# Designing a minibinder against PTS transporter subunit EIIA

The target is PTS transporter subunit EIIA from Alphaproteobacteria.

Target sequence: MLPEAVRRASCADKPAILAELAQVFSNAYAFEEETVHDALTERETLGSTGFGRGVAMPHARLDCVDQPVATLIHLDRDVDFDAADGIPVRLVLGLVSPTDSGVQHLHALAEMSRLTRDERVLHQLFEAQSEEELYTIIANSGLRDAA

Starting binder sequence: QRFIYYDEEKDVTIEMYEDGNRVLVDVEYEGRRYRIYIYLYYNDDGNISRVKVYLYDEDGNLLKEFDYKVKGISKYDEKLYFELVLDVLALL

Predicted complex (target, then binder):
Amino acid sequence: MLPEAVRRASCADKPAILAELAQVFSNAYAFEEETVHDALTERETLGSTGFGRGVAMPHARLDCVDQPVATLIHLDRDVDFDAADGIPVRLVLGLVSPTDSGVQHLHALAEMSRLTRDERVLHQLFEAQSEEELYTIIANSGLRDAA
Amino acid sequence: QRFIYYDEEKDVTIEMYEDGNRVLVDVEYEGRRYRIYIYLYYNDDGNISRVKVYLYDEDGNLLKEFDYKVKGISKYDEKLYFELVLDVLALL
């Protein structure tokens, strides 16, 4: 995960979160913003990627992606994401993976899921007060090598 | 209809087949076997409004259950089923 892929943001609702994710992916990894936004939005129509505990994990597979890449957004307030447990989200972990490798996608998403179940790491992320602090926590957690 | 996905690097085998209003999925992943059921529910407009997913181990124990509200989808296809299966396995 590149440092530019770790951001703090203000988003009013779920559509704003998906738009912010697409913008951060585009800026950090040089993808076409509209392509990322459409893919993330399309995946969301299959059911919310808010799997619980204040975290959303929006994800999609794209043809223009050679390896899984991730983005972290720390929100300045709780936002409703239609999460499975009904809890609004404050942390967003985005993932974009190659279309031609379901296994790479599965492993990357599983690593993200495992990280969100690590109570210590999740607590540190929720309490972080800067993008530099967020990045340091991710770098020390073992998620930093998304390649 | 029957769909097969296989990846030798990680010993993943996914077989899916449609059975009426549901999809049956047999999975071998990381040396373990799972059964997934995907049920589709329709609203009065004929669009899919709800999807329920059940994940069992090979002994018949329910490991995970998902209840998704969906919008704007008239039909799932093999590609979309695979996305749900990948999510379910990743959340193990």
């Amino acid at each position: 995960m590149l440092p530019e892929a770790v951001r703090r943001a203000s988003c009013a609702d779920k559509p704003a979160i998906l738009a912010e994710l697409a913008q951060v992916f585009s800026n950090a990894y040089a993808f076409e913003e509209e392509t990322v936004h459409d893919a993330l939005t399309e995946r969301e129509t299959l059911g919310s990627t808010g799997f619980g505990r204040g975290v959303a994990m929006p994800h999609a597979r794209l043809d223009c992606v050679d390896q899984p890449v991730a983005t972290l957004i720390h929100l300045d307030r709780d936002v409703d994401f239609d999460a499975a447990d009904g809890i609004p989200v404050r942390l967003v972990l985005g993932l974009v993976s190659p279309t031609d490798s379901g296994v790479q996608h599965l492993h990357a998403l599983a690593e993200m899921s495992r990280l969100t179940r690590d109570e210590r790491v999740l607590h540190q992320l929720f309490e972080a007060q800067s993008e530099e602090e967020l990045y340091t926590i991710i770098a020390n957690s073992g998620l930093r090598d998304a390649a | 209809q029957r769909f097969i996905y296989y990846d030798e690097e990680k010993d993943v085998t996914i077989e899916m087949y449609e059975d009426g209003n549901r999809v049956l999925v047999d999975v071998e992943y990381e040396g373990r076997r799972y059964r997934i059921y995907i049920y589709l529910y329709y609203n009065d407009d004929g669009n899919i409004s709800r999807v329920k997913v059940y994940l069992y181990d090979e002994d018949g124990n329910l490991l995970k259950e998902f209840d998704y509200k969906v919008k704007g989808i008239s039909k799932y296809d093999e590609k979309l089923y695979f996305e749900l299966v990948l999510d379910v396995l990743a959340l193990l």

All structures and binding changes here are computed predictions, with no measurement to confirm them.

Design 1. What happens when a binder loop takes I to L at position 73 and S to P at position 74? Result: predicted affinity is about the same, and the starting design stays. I73 rests against the target's T45 and L46, whereas leucine reaches only L46. Neither residue at position 74 makes steady contact. The binder's Y5 and Y76 also lose hydrogen bonds to the backbone of target G102 and L46, respectively, at little apparent cost.

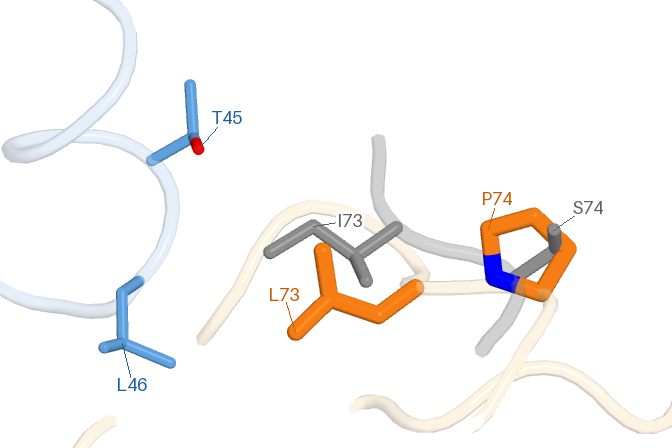
I to L at 73 and S to P at 74 near target T45 and L46, with old side chains gray, new ones orange and target residues blue. These views use one predicted model apiece and draw its polar contacts as dashes; some don't hold up in repeat predictions, and the text doesn't count them.

Design 2. How does the binder fare with Y to I at position 5, L to I at position 89 and L to E at position 91? Result: predicted affinity falls, and the mutations are dropped. Position 5 loses its hydrogen bonds to the backbone of target G102 and V103, while I89 still meets target L106. Position 91 trades contact with target F51 for a hydrogen bond to target S113. A charged group may be a poor substitute for leucine beside an aromatic ring, though the other mutations could share the blame.

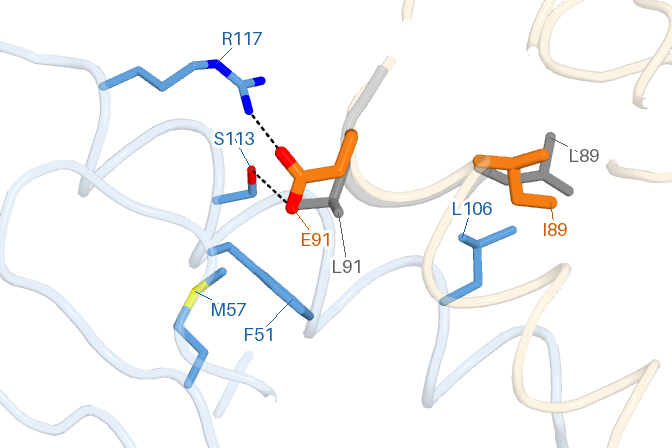
L to E at 91 and L to I at 89, with target F51, M57, L106, S113 and R117.

Design 3. What about D to A at position 7 and L to M at position 92? Result: the pair is predicted to boost binding greatly, making this the best design so far. D7 touches target V103 and L92 grazes target R117, but neither replacement has a steady partner. Meanwhile, the binder's E9 forms hydrogen bonds with target S101 and the G102 backbone, as the binder's Y5 lets go of G102 and V103. Removing a nearby negative charge may help E9 settle there, but the two mutations' effects cannot be separated.

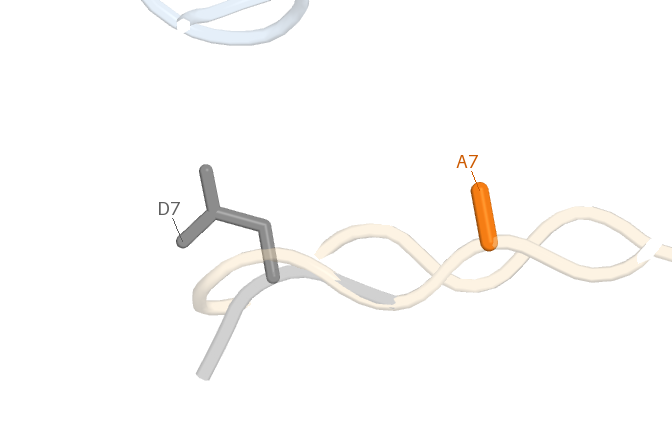
D to A at 7, with the old binder overlaid on the new pose and no target residue close enough to draw.

Design 4. Does anything change with Y to M at position 5 and V to L at position 12? Result: predicted affinity holds roughly steady, so neither is kept. Position 5 now has no lasting target contact with either side chain. Leucine at 12 lies against target V103 just as valine does, so one hydrophobic residue seems to stand in for the other. New hydrogen bonds from the binder's Y29 and E30 to target H107 bring no evident net gain.

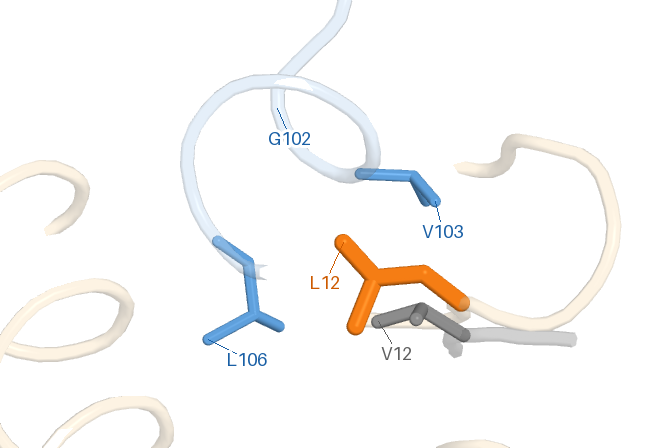
V to L at 12, beside target G102, V103 and L106.

Design 5. What follows from L to E at position 24, Y to D at position 39 and Y to M at position 76? Result: predicted affinity rises, and all three are carried forward. Strand positions 24 and 39 have no steady target contact before or after. In the loop, M76 leans on target L46 as the tyrosine does, and the binder's L84 now joins it. Better hydrophobic cover for L46 may help, but the contacts do not reveal which mutation matters.

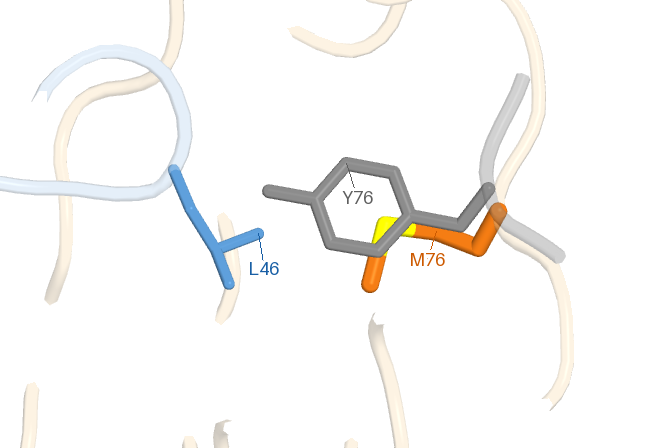
Y to M at 76, next to target L46.

Design 6. What is the effect of K to I at position 52 and L to Q at position 80? Result: these mutations are predicted to boost binding, and this becomes the best design so far. Position 52 makes no steady target contact either way, although isoleucine generally suits a strand. Q80 keeps leucine's contact with target L46. Elsewhere, the binder's D87 settles against target H59 and its L91 reaches target M57, while its I73 and M76 leave L46. The gain may reflect a better seated binder helix.

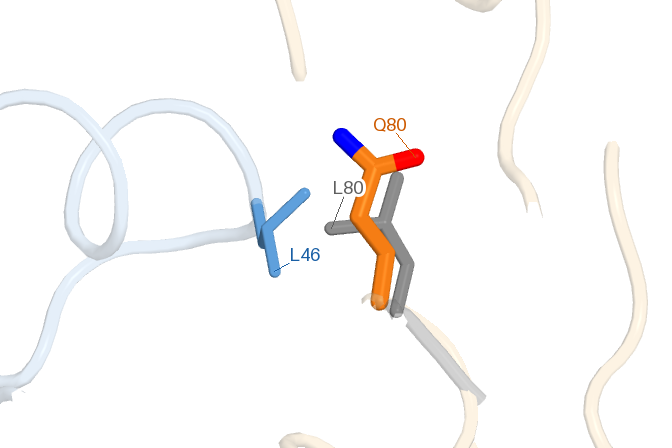
L to Q at 80, alongside target L46.

Design 7. How does the binder helix respond to L to F at position 84, D to Y at position 87 and A to S at position 90? Result: predicted affinity falls sharply, and the set is discarded. The complex cannot be modelled reliably, so the new contacts are unknown. Beforehand, L84 touches target L46, A90 sits against target L109 and A110, and D87 forms a salt bridge with target R43 and a hydrogen bond with target H59. A bulky, neutral tyrosine cannot make that salt bridge, which is one plausible cause.

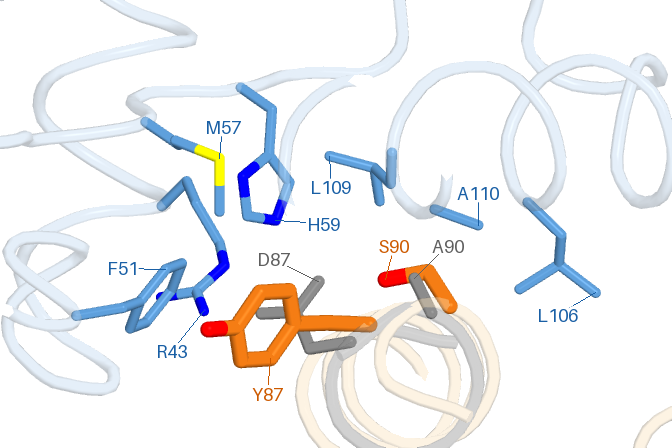
D to Y at 87 and A to S at 90, with target residues including R43, H59, L109 and A110.

Design 8. What if A to S at position 90 comes instead with L to Y at position 91? Result: the combination is predicted to diminish binding and is not kept. S90 still touches target L109 and A110, but brings a hydroxyl to a nonpolar spot. Y91 retains leucine's contacts with target F51, M57 and S113 and loses L109, while the binder's L86 slips off target G102 and H105. Added bulk or polarity may disturb the fit of the helix.

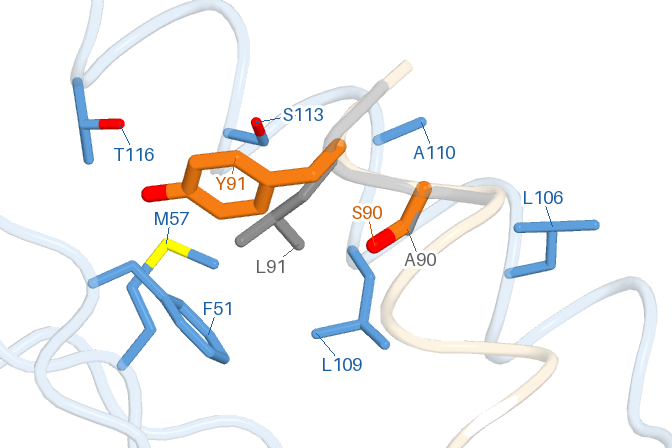
L to Y at 91 and A to S at 90, among target residues including F51, M57, L109, A110 and S113.

Design 9. Where do K to F at position 10 and L to K at position 86 lead? Result: predicted affinity falls steeply, and both are rejected. Position 10 only brushes target V103 in either form. L86 fits against target G102 and H105, whereas lysine keeps only H105, and the binder's E9 loses its hydrogen bond to the G102 backbone. Position 86 seems the likelier cause, since a positive charge replaces a hydrophobic contact near the target's positive R61.

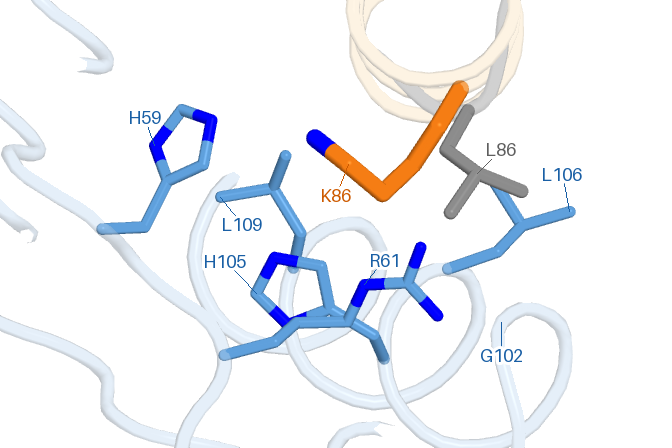
L to K at 86, with target residues including R61, G102 and H105.

Design 10. What comes of Y to D at position 29 and F to I at position 66? Result: the pair is predicted to diminish binding greatly, so the best design so far stands. These aromatic strand residues cover hydrophobic target side chains, Y29 on L106 and F66 on F51, and neither replacement holds its contact. The binder's L91 also loses target M57, L109 and S113. Lost hydrophobic packing probably explains the drop, though this design cannot divide it between the mutations.

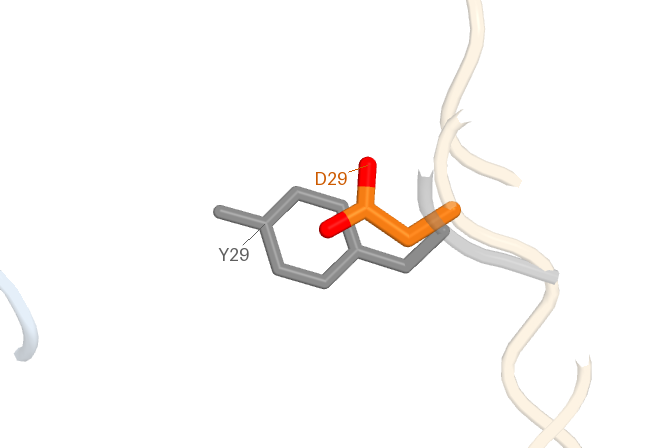
Y to D at 29, with the old binder overlaid on the new pose and no target residue near enough to show.

Design 11. How do S to P at position 74 and E to D at position 83 affect the binder? Result: predicted affinity falls, and neither is adopted. Position 74 still has no steady partner, and D83 keeps glutamate's salt bridge with target R61, so the contacts offer no clear explanation. Because the proline is tolerated in design 1, suspicion rests on aspartate, whose shorter side chain may form the bridge with poorer geometry.

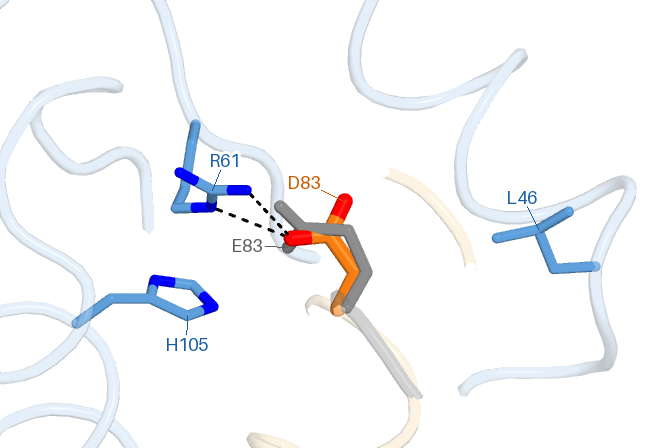
E to D at 83, with target L46, R61 and H105.

Design 12. What do L to E at position 84 and L to I at position 86 do? Result: there is a large fall in predicted affinity, and both leucines stay. L84 lies against target L46, which glutamate hardly reaches. Isoleucine at 86 shifts from target G102 and H105 to L106, and the binder's E9 loses its hold on target S101 and G102. A charge may be unwelcome beside L46, and isoleucine's branch near the backbone may fit poorly, so either could contribute.

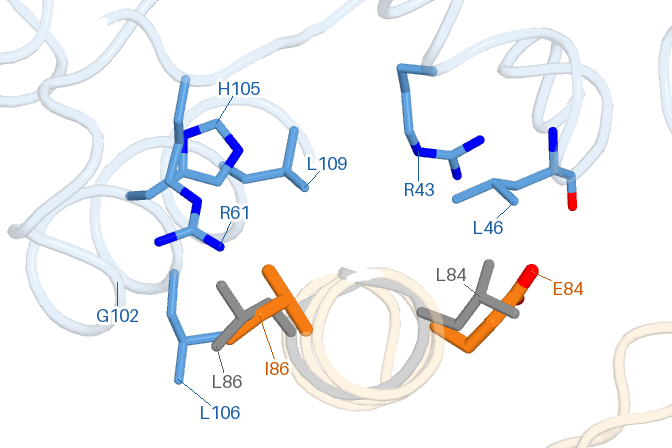
L to I at 86 and L to E at 84, with target residues including L46, G102, H105 and L106.

Design 13. What happens with Q to L at position 80 and M to L at position 92, both returns to the starting residue? Result: the reversal is predicted to diminish binding, so Q80 and M92 remain. L80 still contacts target L46, and the binder's I73 and M76 return there. Where M92 only skims target R117, L92 forms a backbone hydrogen bond to it. However, the binder's L91 loses target M57, L109 and S113, which may outweigh those gains.

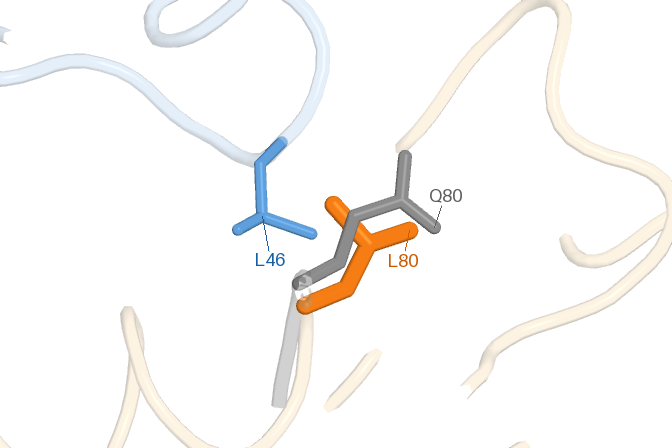
Q to L at 80, beside target L46.

Design 14. How does the design fare with Y to F at position 68 and E to Q at position 83? Result: predicted affinity falls, and the pair is set aside. F68 stays against target G47 but lacks the hydroxyl for a hydrogen bond to target R43. Q83 gives up the salt bridge with target R61, instead touching target R43 and L46 and hydrogen bonding to H59. The binder's E9 also releases target S101 and G102. The lost charge pair is a plausible cause, though it is not tested alone.

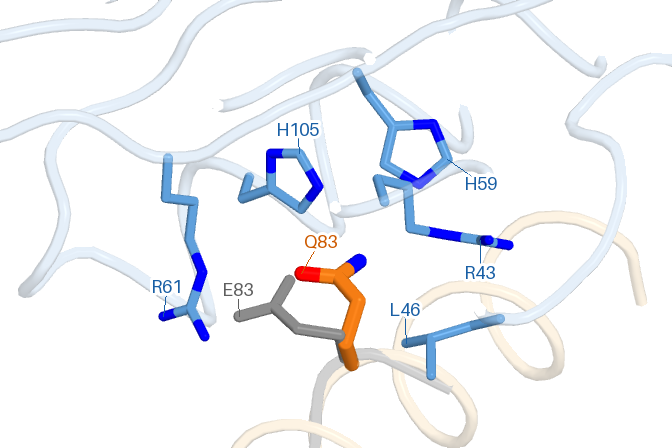
E to Q at 83, with target R43, L46, H59, R61 and H105.

Design 15. What about Y to M at position 5, E to A at position 15 and F to I at position 66? Result: predicted binding is essentially unchanged, and none is carried forward. Positions 5 and 15 have no steady target contact before or after. This time, I66 preserves phenylalanine's contact with target F51. A ring thus appears optional here, which points toward the loss of the binder's Y29 as the larger problem in design 10.

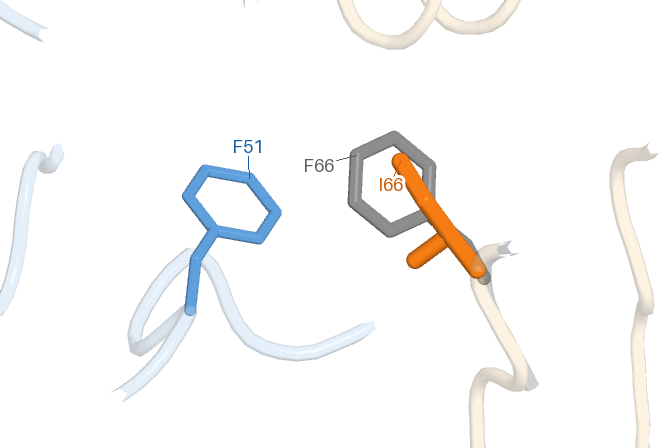
F to I at 66, next to target F51.

Design 16. What is the effect of Y to L at position 68 and K to N at position 71? Result: predicted affinity stays about level, and the best design so far is retained. L68 keeps the contact with target G47 without the hydrogen bond to target R43, while position 71 only grazes target T45 either way. That bond seems dispensable, adding suspicion to Q83 in design 14, although new backbone hydrogen bonds from the binder's L91 and M92 to target R117 may compensate here.

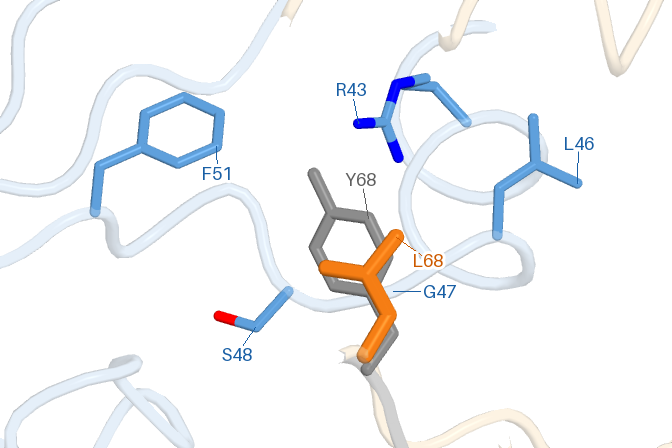
Y to L at 68, with target R43, L46, G47, S48 and F51.

The best design overall is design 6, which is predicted to bind far better than the start. It carries D to A at position 7, L to E at 24, Y to D at 39, K to I at 52, Y to M at 76, L to Q at 80 and L to M at 92.

Final binder sequence: QRFIYYAEEKDVTIEMYEDGNRVEVDVEYEGRRYRIYIDLYYNDDGNISRVIVYLYDEDGNLLKEFDYKVKGISKMDEKQYFELVLDVLALM

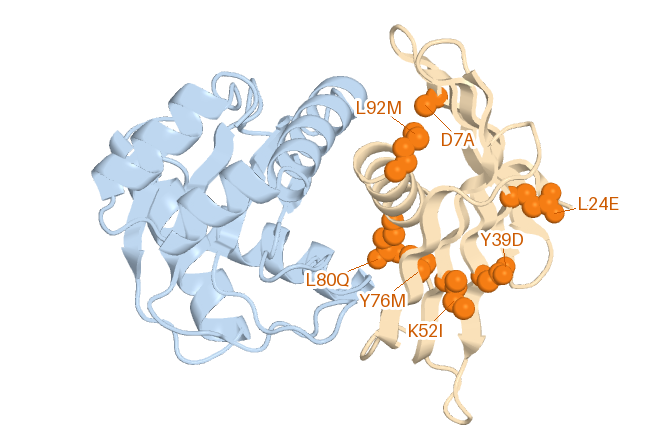
The whole final complex, with the target pale blue, the binder pale orange and side chains that differ from the start as orange spheres.

What does this target want from a binder? The predictions favor a helix that combines acidic and hydrophobic side chains. Glutamate at binder position 83 pairs with target R61, and aspartate at 87 engages target R43 and H59. Around them, leucines at 84, 86 and 89 meet target L46, G102 with H105, and L106, respectively. A small alanine at 90 fits against target L109 and A110, and leucine at 91 spans target F51, M57, L109 and S113. Position 80 can touch target L46 with a polar glutamine.

From the binder's strands, the predictions favor tyrosine at 29 against target L106, and glutamate at 9 hydrogen bonding to target S101 and the neighboring backbone. Binder positions 12, 66 and 68 appear to accept other hydrophobic residues that preserve their contacts with target V103, F51 and G47. Positions outside the interface deserve attention too, since most retained mutations make no steady target contact in the final model.

The predictions disfavor designs that put a charge at binder position 29, 84, 86 or 91, shorten or neutralize E83, or place tyrosine at 87 or 91 together with serine at 90. Because every design combines mutations, each of these preferences remains an inference.